# Mutating a minibinder against a bacterial HTH luxR-type domain-containing protein

The binder covered a largely helical surface of its target, a bacterial HTH luxR-type domain-containing protein, where hydrophobic side chains lay among charged and polar ones. All structures and binding effects here were predicted rather than measured, and may be mistaken.

Target sequence: MNLKSAKYNFLFPKYKNDIYNYSLYMIGNRFDAEDVVQNVLIKIWENIDKFNILAAKGWIIKTTHNLCIDELRKRKRSFKNEIAIDDNFDEMYNEQCKSLIDSEINDKILNEQIKMKINLLPANLKSVFVLYEMQGFKYKEISKALDIPLNSVKVYLLRARKKLQEELKNYELQEVI

Starting binder, 78 residues: NNPEEIEEEDSRIQERMDVYKKNFEEIMKKKKLSPEDIQSLKNIAILVRLLMIFAKYASEEMRRKMQAFLQEVERALQ

Co-folded model of the target and the binder:
Amino acid sequence: MNLKSAKYNFLFPKYKNDIYNYSLYMIGNRFDAEDVVQNVLIKIWENIDKFNILAAKGWIIKTTHNLCIDELRKRKRSFKNEIAIDDNFDEMYNEQCKSLIDSEINDKILNEQIKMKINLLPANLKSVFVLYEMQGFKYKEISKALDIPLNSVKVYLLRARKKLQEELKNYELQEVI
Amino acid sequence: NNPEEIEEEDSRIQERMDVYKKNFEEIMKKKKLSPEDIQSLKNIAILVRLLMIFAKYASEEMRRKMQAFLQEVERALQ
């Protein structure tokens, strides 16, 4: 195994879940998200000698974000500017519910609602929320990756939290039943 | 799944959990919880549920840790 292959085999497992999940929530379609993942993997291989492992996190997410934005721009030009959750995502969730007890079913329903509300966030709020809360990026890293001012990162994060809180309010009340 | 993916996922989750636990402990030290404190606890519960949703490669031990902490936060909200 050569040095490029060893470096690649180290980086890919480390970031593949983050690349896929970010792409899925930004684009809202599994097939298009997997296309972005494949394109990111190609770019990692092509550029593996241009960054060290310490710089890889920021470079990979910036590349993933840019490819997601390119895909969204293509959809906007073809008048497909709506974000949608594909049917396979819902089908997988429903299959998991078939054999669960009532308490497990309620948790799965709540978790599915949380997934839906994140997917419906405006793209600027969603990207900041996922990078910060789920993937642990620092404000400065997010600012550079998304090409937005540092203060906008903070504002968008607060707005994302409030929007999710408002959208999930009713499901907290159902725990009384 | 690949042990390296599990180890990286668990490490990422632990970092986020440490942040949420620190915030939870600071709130719970107060003698009286403000409406803003109650809202912060609700936010922590939502964030922990989101970690569990994204924890595709998390170990069974890490899943138990997240569930236990979620229950602790939810008890504080009752």

At the start, binder helix 1 made mostly polar contacts, including salt bridges from R12 to target D18 and from R16 to target E133. Helix 2 supplied the hydrophobic I46, L47, L50, I53 and F54. Each variant carried mutations in the baseline, meaning the best binder design up to that point.

1. All told, the R12F+Y57F+E74S variant was predicted to bind more weakly than the starting baseline. On the binder, R12 had paired with target D18, loop residue Y57 had rested against target N17, and E74 in helix 3 had no steady partner. The variant could not be placed reliably on the target, so its new contacts were unknown and no single mutation could be blamed.

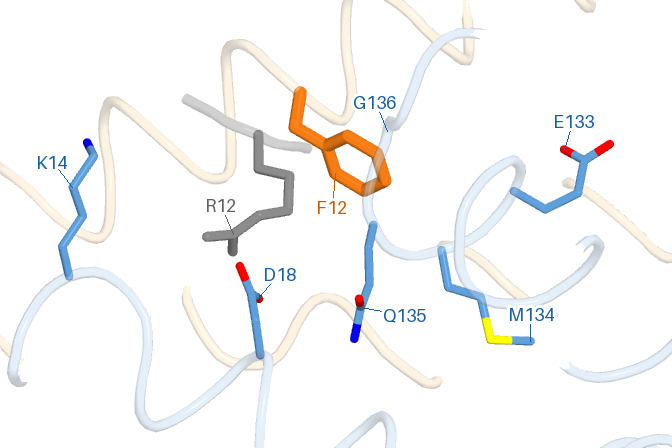
R12F is shown near target K14, D18 and Q135, with the old side chain gray, the new one orange and target residues blue. Only one of the repeated predictions is pictured each time, with dashes for its possible hydrogen bonds; the description keeps to bonds found in a majority of the models.

2. Carrying Y57Q, the binder formed a weaker predicted interaction than the baseline, with no dependable bound position. Glutamine can still form hydrogen bonds, but it lacks the broad ring that had lain against target N17, suggesting that tyrosine's shape was useful in this loop.

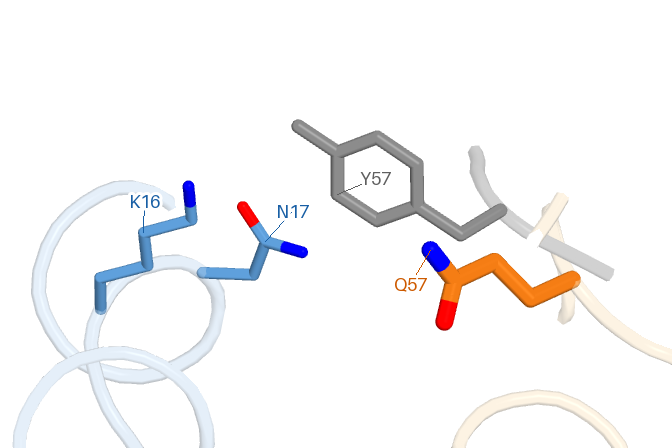
Y57Q is shown beside target K16 and N17.

3. Summary for R12I+R16F+F54N: a predicted setback. The helix 1 mutations removed the positive charges facing target D18 and E133, while F54N replaced the ring beside target Y25 with a small amide. Any of these could have mattered, and the modelled complex was too uncertain to show new contacts.

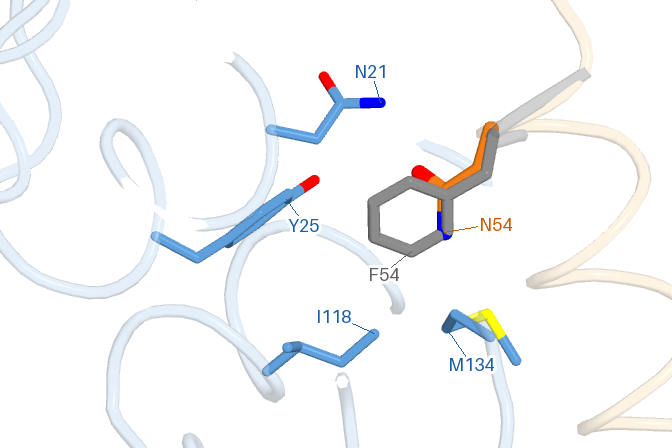
F54N is overlaid on the earlier design's pose, near target N21, Y25, I118 and M134.

4. Introduced into the baseline, R12S produced a loss in predicted binding. No clear binding arrangement emerged, but serine is short and neutral and cannot reproduce arginine's salt bridge to target D18. Because the mutation came alone, it pointed to a contribution from binder R12 itself.

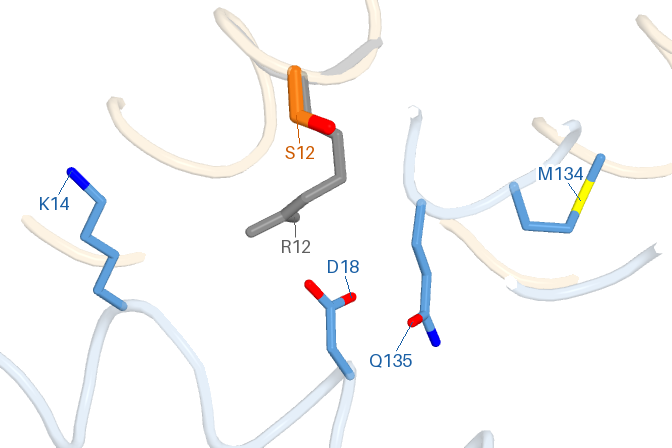
R12S is overlaid on the earlier design's pose, near target K14 and D18.

5. All told, the F54Y variant was predicted to bind far more strongly, and it became the baseline. This helix 2 ring kept its contact with target Y25 and now also met target L24. Elsewhere, binder E8 gained a hydrogen bond to target N17, binder R12 traded its bridge to target D18 for contact with target N21, and binder K56 approached the like-charged target R30. Tyrosine preserves the ring and adds a polar tip, which may have suited this spot, although these mixed changes did not fully explain so large a gain.

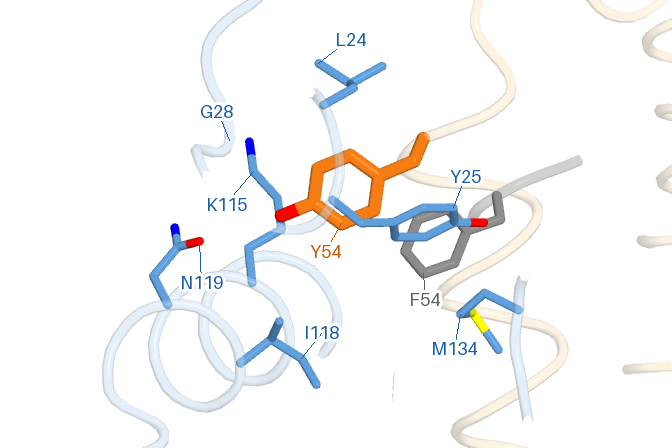
F54Y is shown among target L24, Y25, K115 and N119.

6. Carrying I46T+R49Y+L51D, the binder formed a much weaker predicted interaction than the baseline and had no reliable placement. In helix 2, I46 had contacted target I114 and L168, while L51 had grazed target Y25. Binder R49 had bridged to target D107, hydrogen-bonded to target N111 and lain along target L110 and I114. Losing that charge pair while making a hydrophobic face more polar was probably costly.

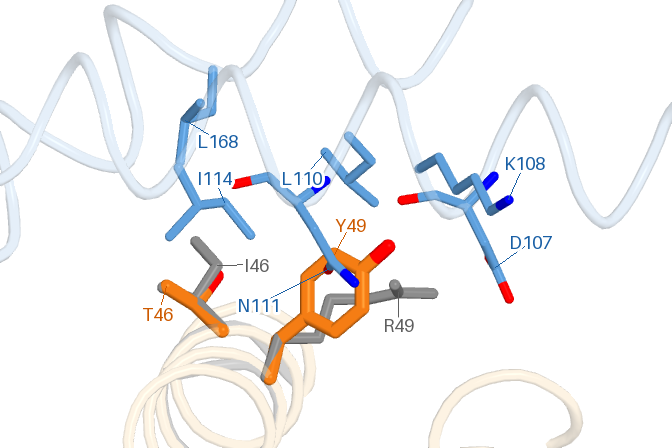
R49Y and I46T are overlaid on the earlier design's pose, near target D107, N111, I114 and L168.

7. Summary for E5Q+L51F+Y54W: a large predicted setback. In binder helix 1, Q5 gave up the salt bridge to target K16 and only brushed target N17. Binder F51 reached target M134, and W54 retained the contacts with target L24 and Y25. Binder Y20 gained a hydrogen bond to target E133, but binder E8, R12 and R16 lost contacts. The bulkier rings, the missing charge or both may have unsettled helix 1.

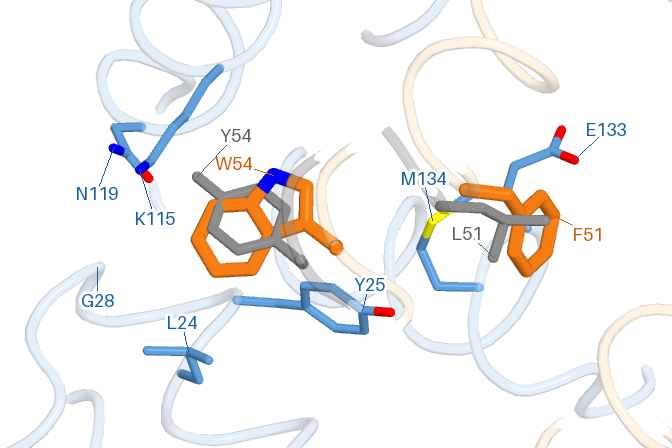
Y54W and L51F are shown with target L24, Y25 and M134.

8. Introduced into the baseline, A55M produced a gain in predicted binding and was kept alongside F54Y. The alanine, in the loop after helix 2, had made no steady contact, whereas methionine reached target N21 and Y25. Its long, flexible side chain plausibly filled unused space. Binder R12 also returned from target N21 to D18, while binder Q39 and N43 gained hydrogen bonds to target Q165 and E133, respectively.

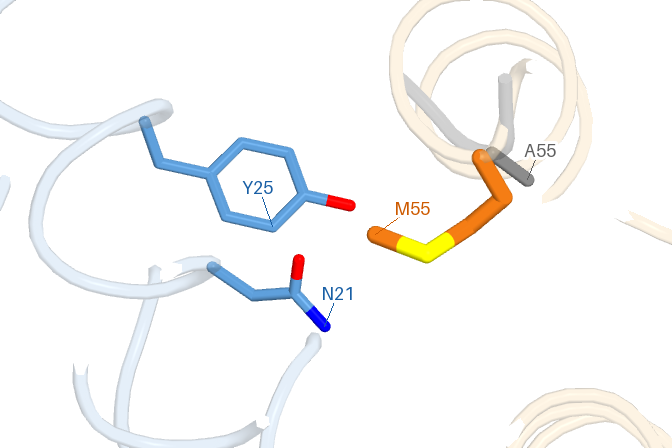
A55M is shown beside target N21 and Y25.

9. All told, the K42R variant was predicted to bind more weakly. In helix 2, lysine had only skimmed target Q165, and arginine formed a salt bridge with target E172. However, binder A45 lost contact with target Y171. An exposed charge pair competes with water and may not have repaid the lost packing.

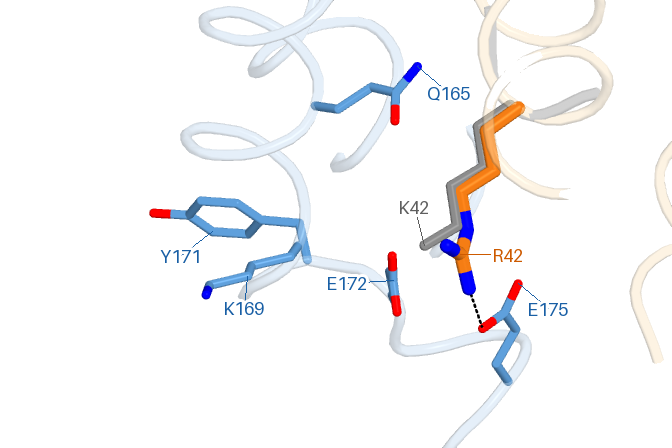
K42R is shown with target Q165, Y171 and E172.

10. Carrying K42E+A45L+L47A, the binder formed a far weaker predicted interaction than the baseline, and its position on the target was unresolved. Along helix 2, K42E reversed a charge near target Q165, A45L added bulk against target Y171, and L47A trimmed the side chain covering target F129 and E133. Repulsion from target E172, crowding and an empty cavity were all plausible causes.

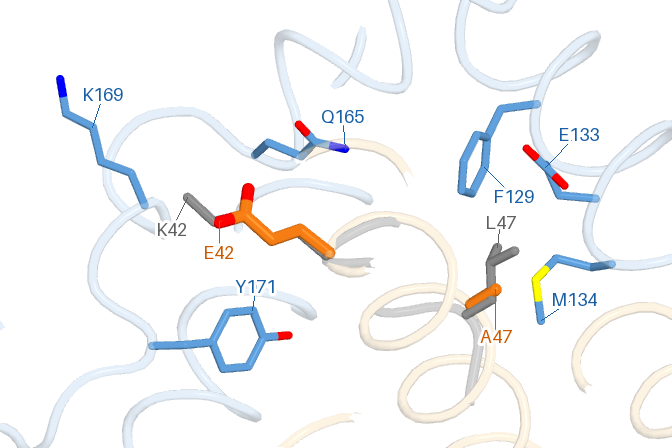
L47A and K42E are overlaid on the earlier design's pose, near target F129, E133 and Q165.

11. Summary for R12N+I53N+Y54Q: a large predicted setback, with no trustworthy model of the complex. Binder R12 had engaged target D18 and the backbone of target K14. Binder I53 had lain against target N111 and K115, and Y54 against target L24 and Y25. The neutral, polar amides probably replaced neither the charge nor the nonpolar surface.

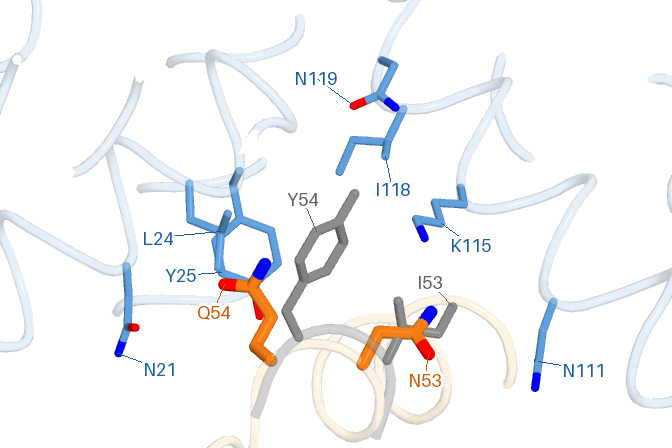
Y54Q and I53N are overlaid on the earlier design's pose, near target L24, Y25, N111 and K115.

12. Introduced into the baseline, N43I produced a large loss in predicted binding. This helix 2 asparagine had hydrogen-bonded to target E133 and contacted target R161. Isoleucine, whose side chain cannot hydrogen-bond, leaned on target Q165 instead, while binder R16 gained contact with target G136. In this setting, the new packing apparently did not compensate for what was lost.

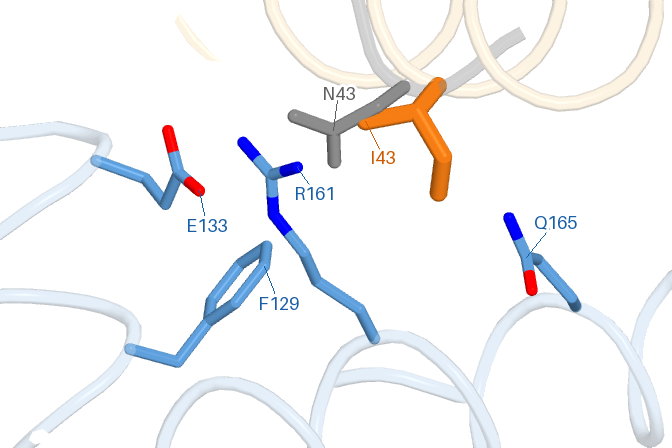
N43I is shown with target E133, R161 and Q165.

13. All told, the R16K variant was predicted to bind much more weakly. From helix 1, arginine had hydrogen-bonded to the backbone of target Y132 and E133 and pressed against target M134, which lysine scarcely reached. Binder N43 also lost its bond to target E133, and binder M55 left target N21 and Y25. Since the charge was unchanged, arginine's reach and forked hydrogen-bonding group probably mattered.

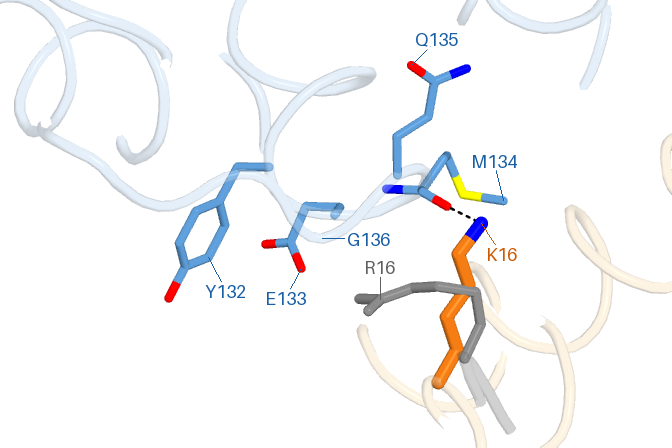
R16K is shown beside target Y132, E133 and M134.

14. Carrying R12L, the binder formed a far weaker predicted interaction than the baseline. The salt bridge to target D18 and the hydrogen bond to the target K14 backbone gave way to a glancing contact with target N21. Binder A45 also parted from target Y171. Together with R12S, this suggested that neither a small polar group nor hydrophobic bulk could stand in for arginine.

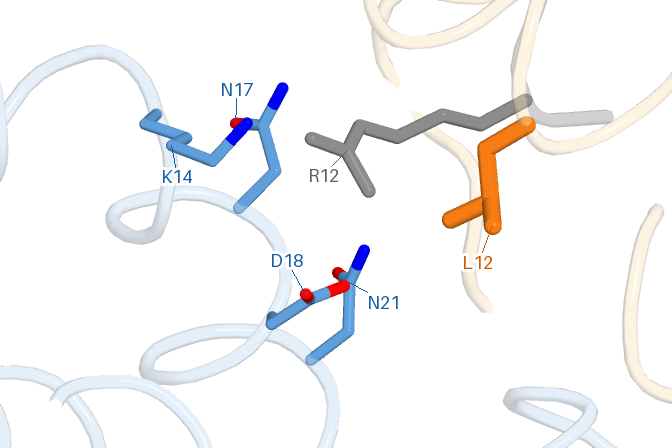
R12L is shown with target K14, D18 and N21.

15. Summary for K42H+L50F+L51V: a large predicted setback. Binder L50 had nestled among target I114, I118, F129 and M134, with binder L51 also against M134 and binder K42 just reaching target Q165. A rigid phenylalanine may have overfilled the hydrophobic patch, but the variant had no credible placement and the mutations were not tested separately.

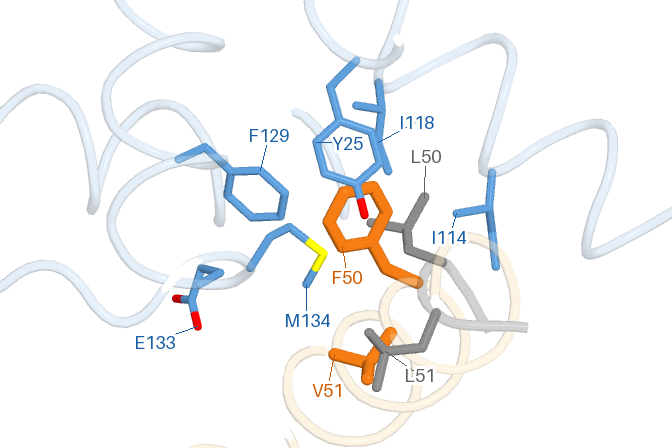
L50F and L51V are shown among target I114, I118, F129 and M134.

16. Introduced into the baseline, V19E+N43I+L50V produced a gain in predicted binding, and all three mutations were carried forward. In helix 1, V19 had lacked a steady partner, whereas E19 hydrogen-bonded to and rested against target Y132 and formed a salt bridge with target R161. Binder I43 gave up asparagine's bond to target E133 and lay along target R161, K162 and Q165. The smaller binder V50 kept target I118 and F129 but no longer reached I114 or M134. The whole binder shifted, gaining hydrogen bonds from E5 to target N17 and from R12 to the target Q135 backbone, while its R16, Y20 and Q39 lost backbone hydrogen bonds. N43I alone had fared badly, so its companions either changed its surroundings favorably or outweighed its cost.

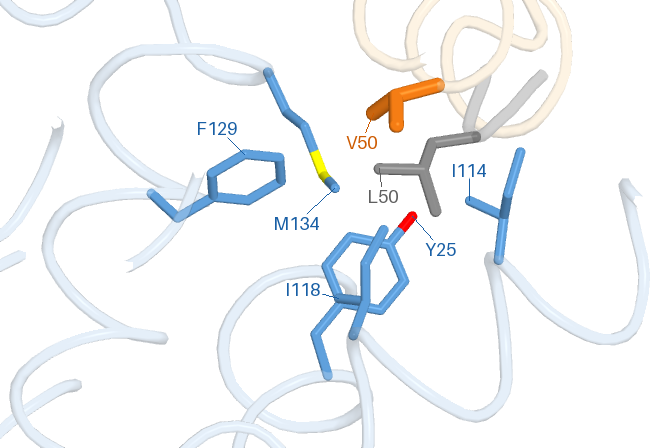
L50V is shown among target I114, I118, F129 and M134.

17. All told, the L77F variant was predicted to bind more weakly. In helix 3, leucine had made only marginal contact with target E175, and phenylalanine settled against target Y171. Meanwhile, binder E5 and R12 lost their hydrogen bonds to target N17 and the Q135 backbone. Accommodating a ring at one edge of the interface may have loosened another.

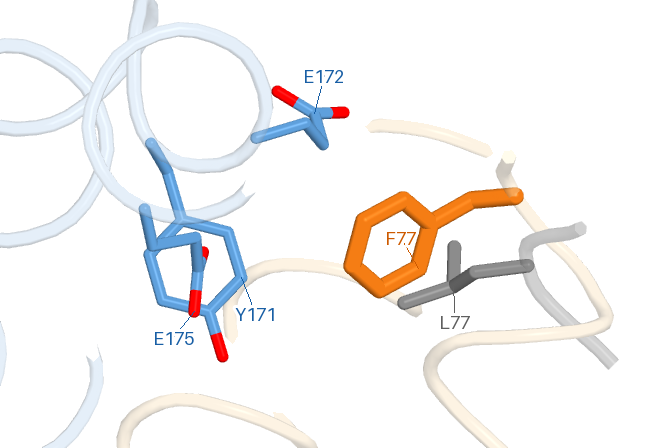
L77F is shown near target Y171, E172 and E175.

The best design was variant 16, which carried V19E+N43I+L50V+F54Y+A55M. Its interface was modelled with confidence, and it was predicted to bind far better than the start.

Final sequence: NNPEEIEEEDSRIQERMDEYKKNFEEIMKKKKLSPEDIQSLKIIAILVRVLMIYMKYASEEMRRKMQAFLQEVERALQ

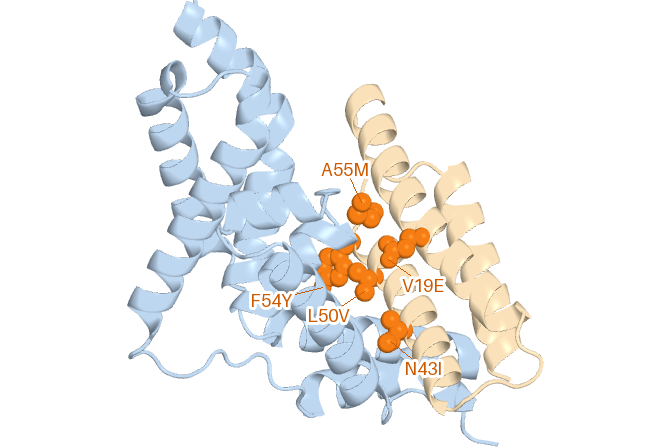
The whole final complex is shown with the target pale blue, the binder pale orange and side chains that differ from the start as orange spheres.

In binder helix 1, the predictions favored charged and hydrogen-bonding side chains: R12 facing target D18 and Q135, and R16 facing target Y132 and E133. The best design added E19 beside target Y132 and R161, though that mutation was favored only as part of a set with N43I and L50V.

Along binder helix 2, they favored aliphatic residues at 46, 47, 50 and 53 over the patch formed by target I114, I118, F129 and L168, with binder R49 paired to target D107. These positions were only changed in combinations, so their individual roles remained uncertain. The clearest predicted gains came from tyrosine at binder position 54, beside target Y25, and methionine at loop position 55, which finally rested against target M134.

The predictions argued against replacing binder R12 or R16, even with lysine at 16, and against Y57Q, N43I alone, and combinations that made the hydrophobic face polar. They also disfavored K42R and L77F, each of which made an attractive new contact while existing ones were lost elsewhere.